Reading a nanobody's interface with phasin

The target is a phasin from Alphaproteobacteria: MATDKAPFEVPEQMRDFAEKSVDQARKAFDDFMSVTQKAISSAEESATAVQSGAADVQKKSLSFAEEHVDAAFKFAQSMVKAKDVEEMMRLQQDFLRGQMEALGEQARDLSDTAAKAAQEAGKAVKP

The starting binder is a nanobody (VHH): QVQLQESGGGLVQAGGSLRLSCAVSGSSSPALRTDWYRQAPGKQRELVASLTNYGTTIYADSVKGRFTITRDNAKNTVYLQMNSLKPEDTAVYYCHAKYLSDDYVGSTVNYWGQGTQVTVSS

Computed backbone of the complex, before any changes:
């Protein structure tokens, strides 16, 4: 006879509410990030060449954080739509693997960017 | 399937301007970031400009103050305005976009255009 799957089901109304809540949180975060980006850009316009190199590292670090936050919201949306526990576990495994891969790529990219910034600072501040 | 189509390349005199366009089709969500890369003969492909979903811009030092990356969301198109062009800017320019994967949550997918030639004469 069929296995017992009845103990855990998420009503459609609760699923719809969770989806809307995630969407609202995403919009609020997007608005906050837009204001933050404008503030960073204004500060960079005042910076010297050496500070401009540091700003490039900061901007790239921020862009990577943005990617992780976007991925987290997409993961949350997928979990809300998951139909059973097996799908939820697969989504978790995929998310963790994808984020670990992204961190590796981002670490290499940041290392390269920091090396370039150090080289440019050395040219501007020759001992 | 996301497709990127570059346009706007060509031959231009030094000191002139060009605007490259990257039209995006086949996507229901915004890119995490969209970039312009370039590759001159015998050189490695290099990042020229980057624009994230939240408006962060990053430029190569060699183009700062001369190139501007912008986006028109209504047209789903990213632009690279290239001013004060130099012969050193001669290269094939590639549009690149990074998206969250629909199939493998947590992963990203990269798409590249075919490239557009920019030639700056002395």
């Amino acid at each position: 006879m069929a296995t017992d799957k009845a103990p855990f089901e998420v009503p459609e109304q609760m699923r719809d509410f969770a989806e809307k809540s995630v969407d609202q949180a995403r919009k609020a975060f997007d608005d906050f990030m837009s204001v933050t980006q404008k503030a960073i850009s204004s500060a960079e316009e005042s910076a010297t060449a050496v500070q401009s190199g540091a700003a490039d590292v900061q901007k790239k670090s921020l862009s990577f954080a943005e990617e992780h936050v976007d991925a987290a919201f997409k993961f949350a949306q997928s979990m809300v739509k998951a139909k059973d526990v097996e799908e939820m576990m697969r989504l978790q495994q995929d998310f963790l693997r994808g984020q670990m891969e992204a961190l590796g790529e981002q670490a290499r990219d940041l290392s390269d960017t920091a090396a370039k910034a150090a080289q440019e600072a050395g040219k501007a501040v020759k001992p | 399937q996301v497709q990127l189509q570059e346009s706007g390349g060509g031959l231009v005199q030094a000191g002139g301007s060009l605007r490259l366009s990257c039209a995006v089709s086949g996507s229901s969500s915004p890119a995490l970031r969209t970039d312009w890369y370039r590759q001159a003969p015998g050189k490695q492909r290099e990042l020229v400009a980057s624009l994230t979903n939240y408006g962060t811009t990053i430029y190569a030092d060699s183009v700062k103050g001369r190139f501007t990356i912008t986006r028109d969301n209504a047209k789903n198109t990213v632009y690279l305005q290239m001013n004060s062009l130099k012969p050193e800017d001669t290269a094939v320019y590639y549009c690149h976009a990074k998206y969250l994967s629909d199939d493998y949550v947590g992963s990203t997918v990269n798409y590249w255009g075919q490239g557009t030639q920019v030639t700056v004469s002395s």

The site lies on the target's helices. The nanobody's CDR1 and CDR2 loops meet a stretch that includes the acidic target residues E66, E67 and D70, while CDR3 reaches target K74 and the hydrophobic F75, L91 and F95. Numbering is sequential along each chain and follows no antibody scheme.

Every structure and outcome here is computed, and none comes from a binding measurement. Each variant is compared with the baseline, meaning the best design so far.

What does Y104E do in CDR3?

Result: The variant scores below the starting design. Binder Y104 only grazes target D94. The glutamate forms a salt bridge with target R97, but it also lies against D94, and repulsion between the acids may outweigh that gain.

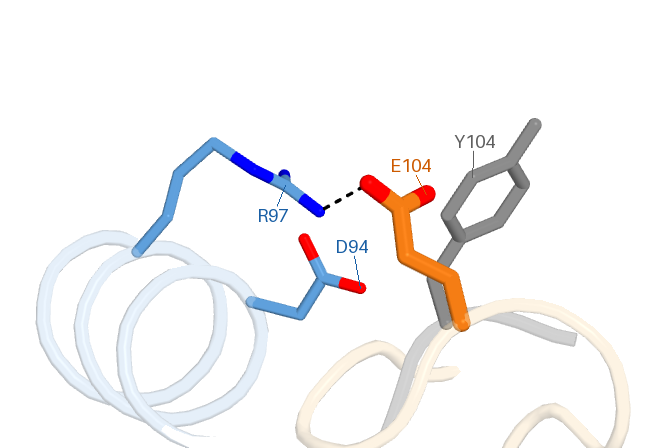
Y104E beside target D94 and R97, with the old side chain gray, the new one orange and target residues blue. Dashes in these pictures mark polar contacts in a single prediction; a bond that most other predictions lack is treated as absent in the text.

How does S107Y, also in CDR3, fare?

Result: Predicted affinity is higher, and S107Y enters the baseline. The serine hardly reaches target G98, whereas the tyrosine rests against target D94, R97 and G98. Glycine leaves an open patch on a helix, which a flat ring is probably well shaped to cover.

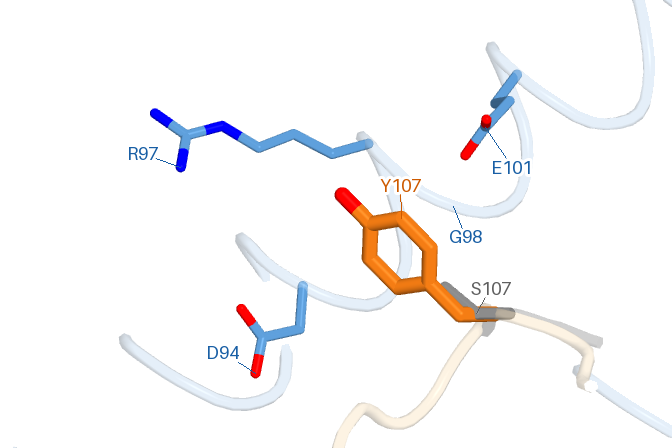
S107Y with target D94, R97, G98 and E101.

What happens when T57Y puts a tyrosine into CDR2?

Result: The modelled interaction gets weaker. Binder T57 hydrogen-bonds to target K59, partly through backbone atoms, while the tyrosine only brushes that lysine. Nearby binder Y54 also loses its contacts with target R26, F29 and D30, suggesting that the bulky ring shifts the loop.

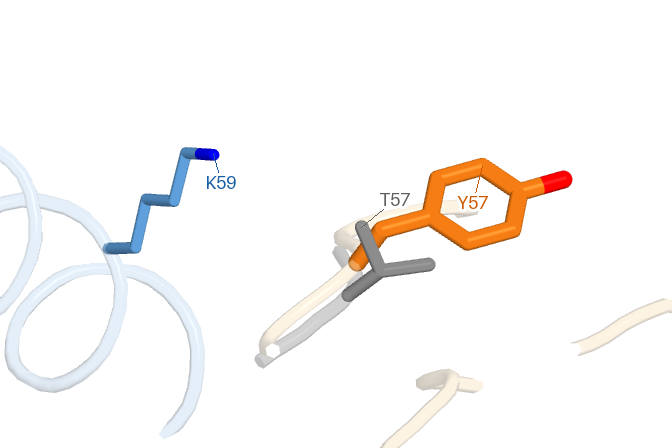
T57Y next to target K59.

Does removing a CDR3 charge with D102N matter?

Result: The mutation is predicted to be harmless, with no clear gain, so the baseline keeps D102. The salt bridge to target K74 becomes a hydrogen bond. A neutral polar group of similar size appears to be an adequate partner for this lysine.

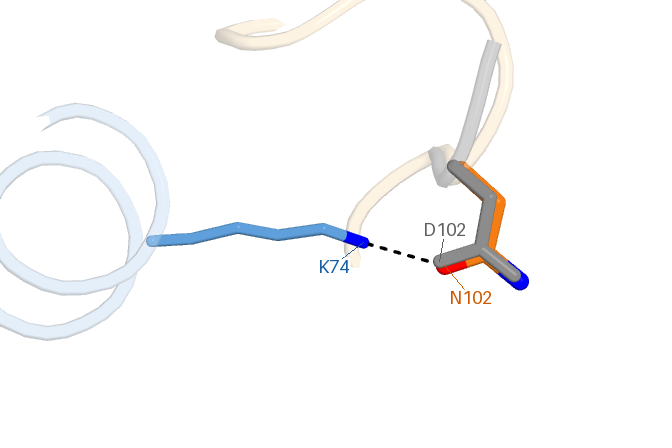
D102N facing target K74.

What follows from N53L, which makes a CDR2 position hydrophobic?

Result: Predicted affinity is much lower. Binder N53 makes only glancing contact with target R26 and D70, and leucine likewise skims D70. Elsewhere, binder Y54 loses contact with target R26 and F29, and binder V105 stops packing against target F95. The contacts at position 53 itself do not explain so large a drop, though a change in loop shape might.

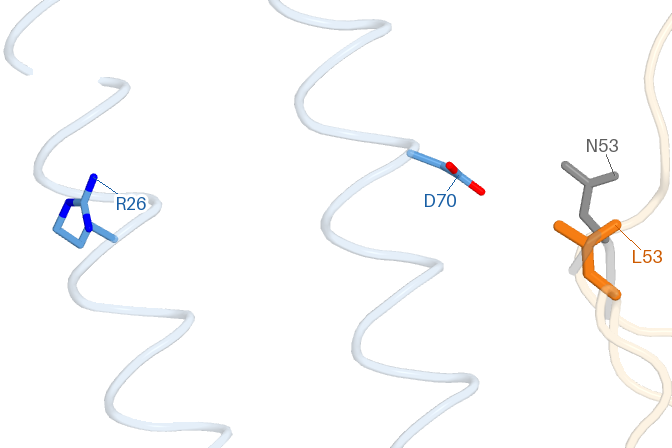
N53L with target R26 and D70.

How does the design respond to V105G in CDR3?

Result: It scores far below the baseline. The valine nestles against target F75, L91 and F95, and its backbone hydrogen-bonds to that of F95. The variant cannot be placed reliably on the target, so its contacts are unknown. Glycine plausibly removes a hydrophobic anchor and loosens the loop.

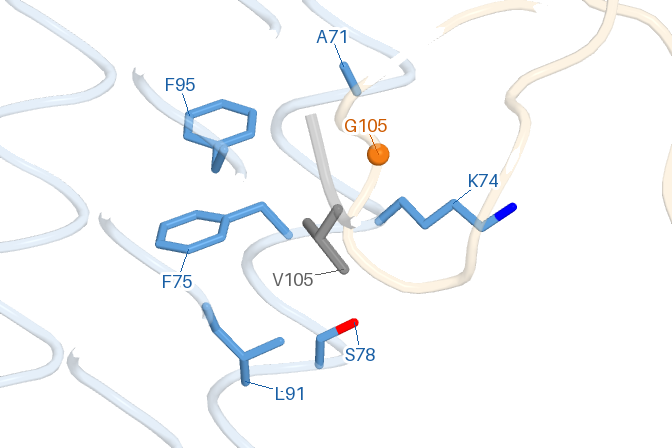
V105G amid target A71, K74, F75, S78, L91 and F95.

What is the effect of I58H in CDR2?

Result: The variant is inferior by the score. Isoleucine lies along target K59 and K60, while histidine keeps K60 and trades K59 for target D56. The long hydrocarbon stems of lysines may suit an aliphatic neighbor better than a polar ring.

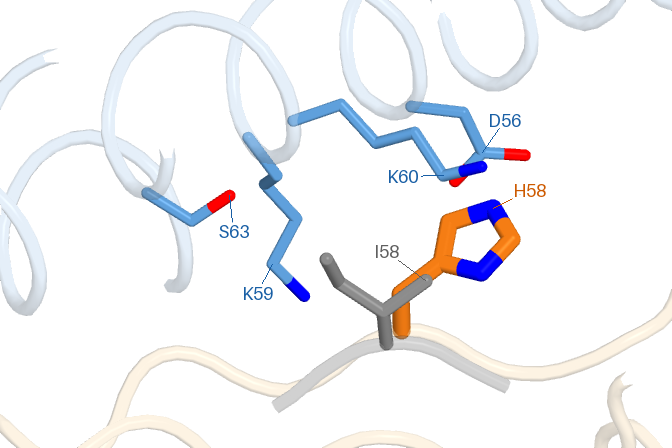
I58H near target D56, K59, K60 and S63.

What if Y54F removes a hydroxyl group from CDR2?

Result: The mutation is predicted to be harmful. Binder Y54 hydrogen-bonds to target R26, D30 and D70. Phenylalanine still sits against target E66 and D70, but loses those bonds and the packing with target F29 and M33. The polar tip seems to help seat the whole side chain.

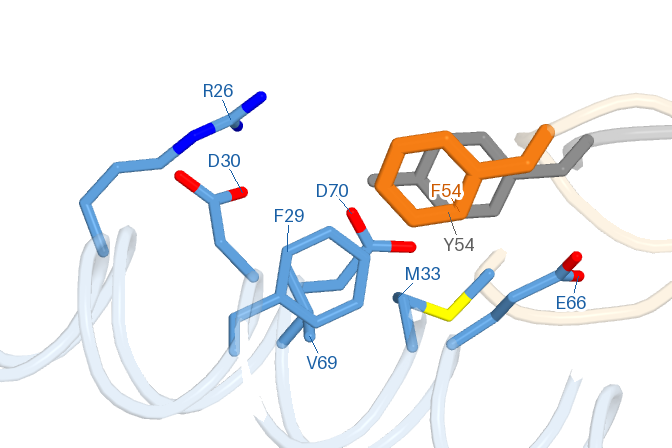
Y54F among target R26, F29, D30, M33, E66 and D70.

Where does T56I, in the same loop, leave the design?

Result: The modelled interaction gets stronger, and the baseline becomes S107Y + T56I. Threonine touches target K59 and hydrogen-bonds to target E66. Isoleucine gives up that bond, keeps K59 and adds packing against target L62 and S63. The broader nonpolar contact is apparently worth more than the hydrogen bond.

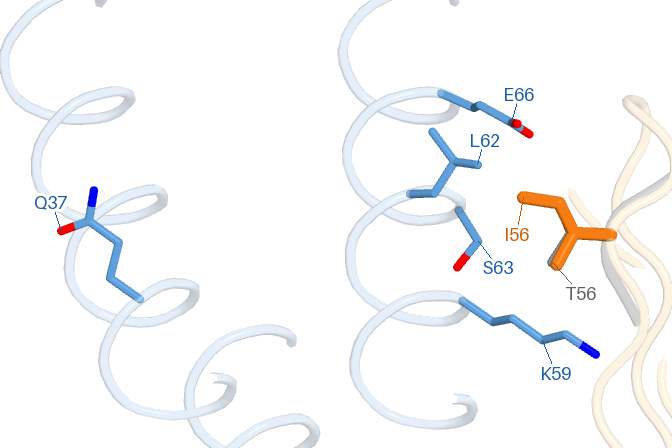
T56I with target Q37, K59, L62, S63 and E66.

How does Y107L, from aromatic to aliphatic in CDR3, compare?

Result: By the score, it is far inferior. Leucine retains contact with target R97 and G98 but loses D94, and neighboring binder G106 loses its backbone hydrogen bond to target Q99. A branched side chain may fit poorly where the ring lies, displacing the adjacent backbone.

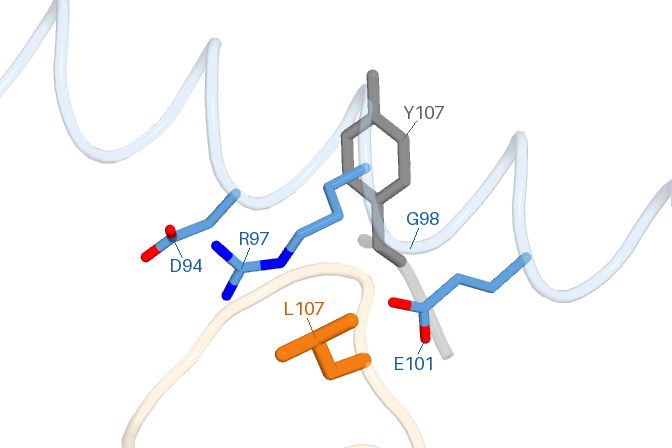
Y107L beside target D94, R97, G98 and E101.

And what does Y107G do at that position?

Result: Predicted affinity is lower than the baseline's, though the drop is smaller than with leucine. Glycine gives up the ring's packing and scarcely meets target G98, while binder Y104 settles against target D94 and R97. Partial compensation by Y104 may be why an empty space costs less than an ill-fitting side chain.

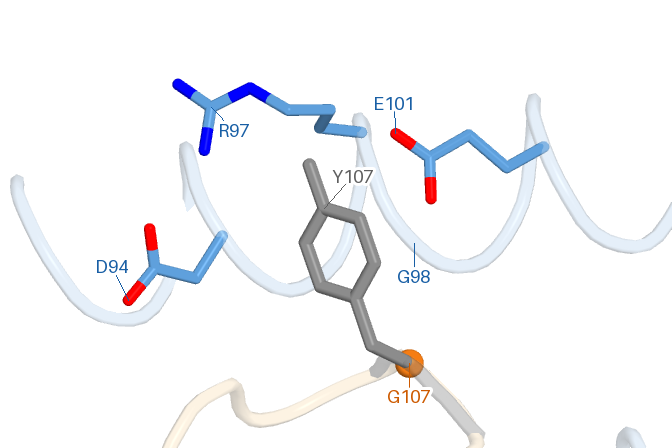
Y107G with target D94, R97, G98 and E101.

What comes of Y54N, a smaller polar residue in CDR2?

Result: This variant scores below the baseline. In the current baseline, binder Y54 lies against target E66 and D70 and hydrogen-bonds to D70. Asparagine instead touches target M33 and E66 and bonds to E66. It is probably too short to hold D70 as well.

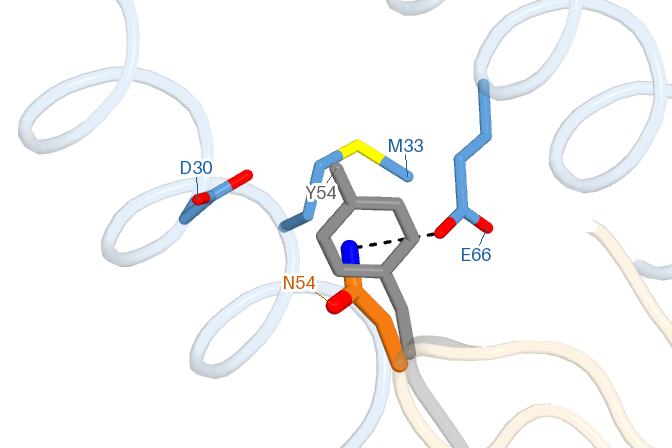
Y54N with target D30, M33 and E66, the old binder overlaid on the new pose.

How does Y54R fare in the same place?

Result: The mutation is predicted to be helpful, making the baseline S107Y + T56I + Y54R. Where tyrosine offers a hydrogen bond to target D70, arginine forms salt bridges with target D30, E66 and D70. It also packs against target F29, M33 and E66 and makes backbone hydrogen bonds with target Q37 and E66. Long reach combined with a positive tip, which phenylalanine and asparagine both lack, likely suits this acidic cluster.

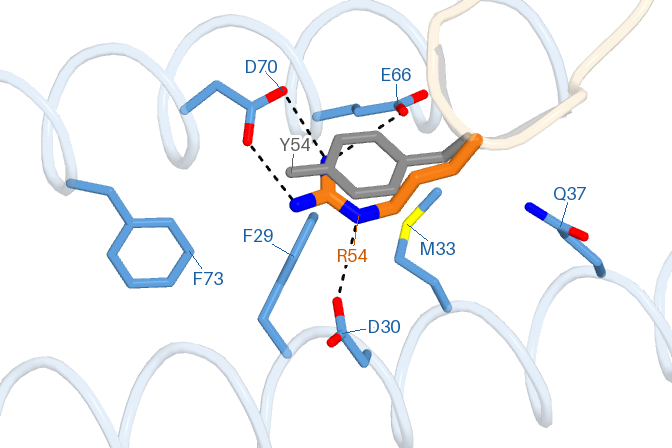
Y54R with target F29, D30, M33, Q37, E66 and D70, the old binder overlaid on the new pose.

What does D102W change in CDR3?

Result: The modelled interaction gets much weaker. Aspartate pairs with target K74, but the tryptophan variant has no dependable docked arrangement from which to read contacts. Since asparagine is tolerated here, bulk or the loss of a compact polar partner is a likelier cause than loss of charge alone.

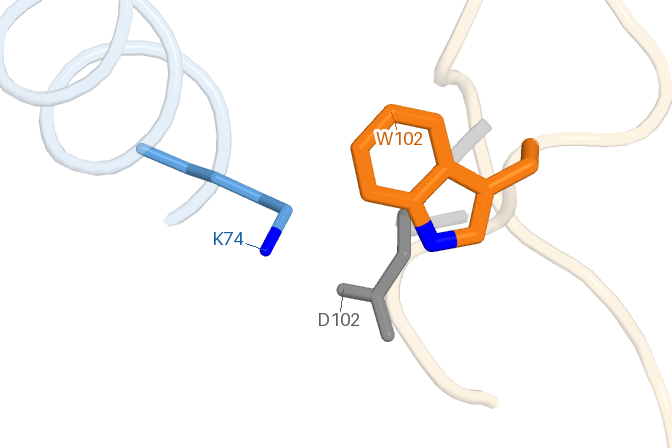
D102W near target K74, the variant overlaid on the earlier design's pose.

What happens when N53R adds a positive charge to CDR2?

Result: The variant scores about level with the baseline, which keeps N53. The asparagine sits at the fringe of target E66 and D70. Arginine forms a salt bridge with D70, and binder I56 gains a backbone hydrogen bond with target Q37. Binder R54 already engages D70, which may leave little to gain.

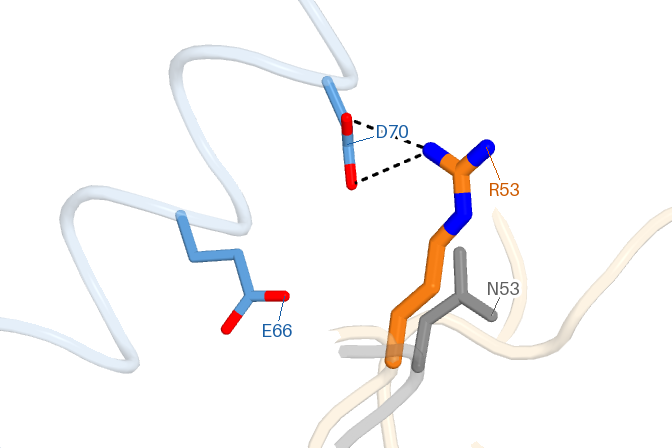
N53R beside target E66 and D70.

The best design overall is S107Y + T56I + Y54R. It scores far above the starting nanobody, and its interface is predicted with moderate confidence.

Its sequence is: QVQLQESGGGLVQAGGSLRLSCAVSGSSSPALRTDWYRQAPGKQRELVASLTNRGITIYADSVKGRFTITRDNAKNTVYLQMNSLKPEDTAVYYCHAKYLSDDYVGYTVNYWGQGTQVTVSS

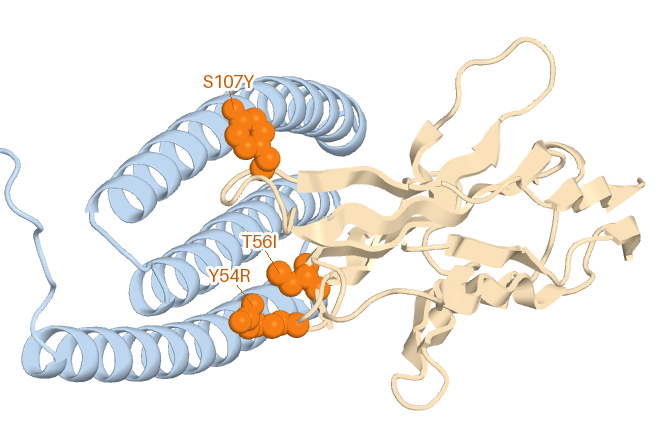
The final complex, with the target pale blue, the binder pale orange and side chains that differ from the start as orange spheres.

For this target, the predictions favor a CDR2 with a long, positive side chain at binder position 54, reaching target D30, E66 and D70, and aliphatic residues at 56 and 58 along the helix from target K59 to S63. In CDR3 they favor valine at 105 against the hydrophobic patch, tyrosine at 107 over target G98, and a small polar residue at 102 facing target K74. Binder R33 and K98 also pair with target E67, and binder K64 with target D56, although no variant tests their importance.

The predictions disfavor large aromatics at binder positions 57 and 102, leucine at 53 and 107, glycine at 105 and 107, histidine at 58, and an acid at 104 beside target D94. Judge a new salt bridge by its surroundings, because it may add nothing to predicted affinity when its partner is already engaged or a like charge sits close by.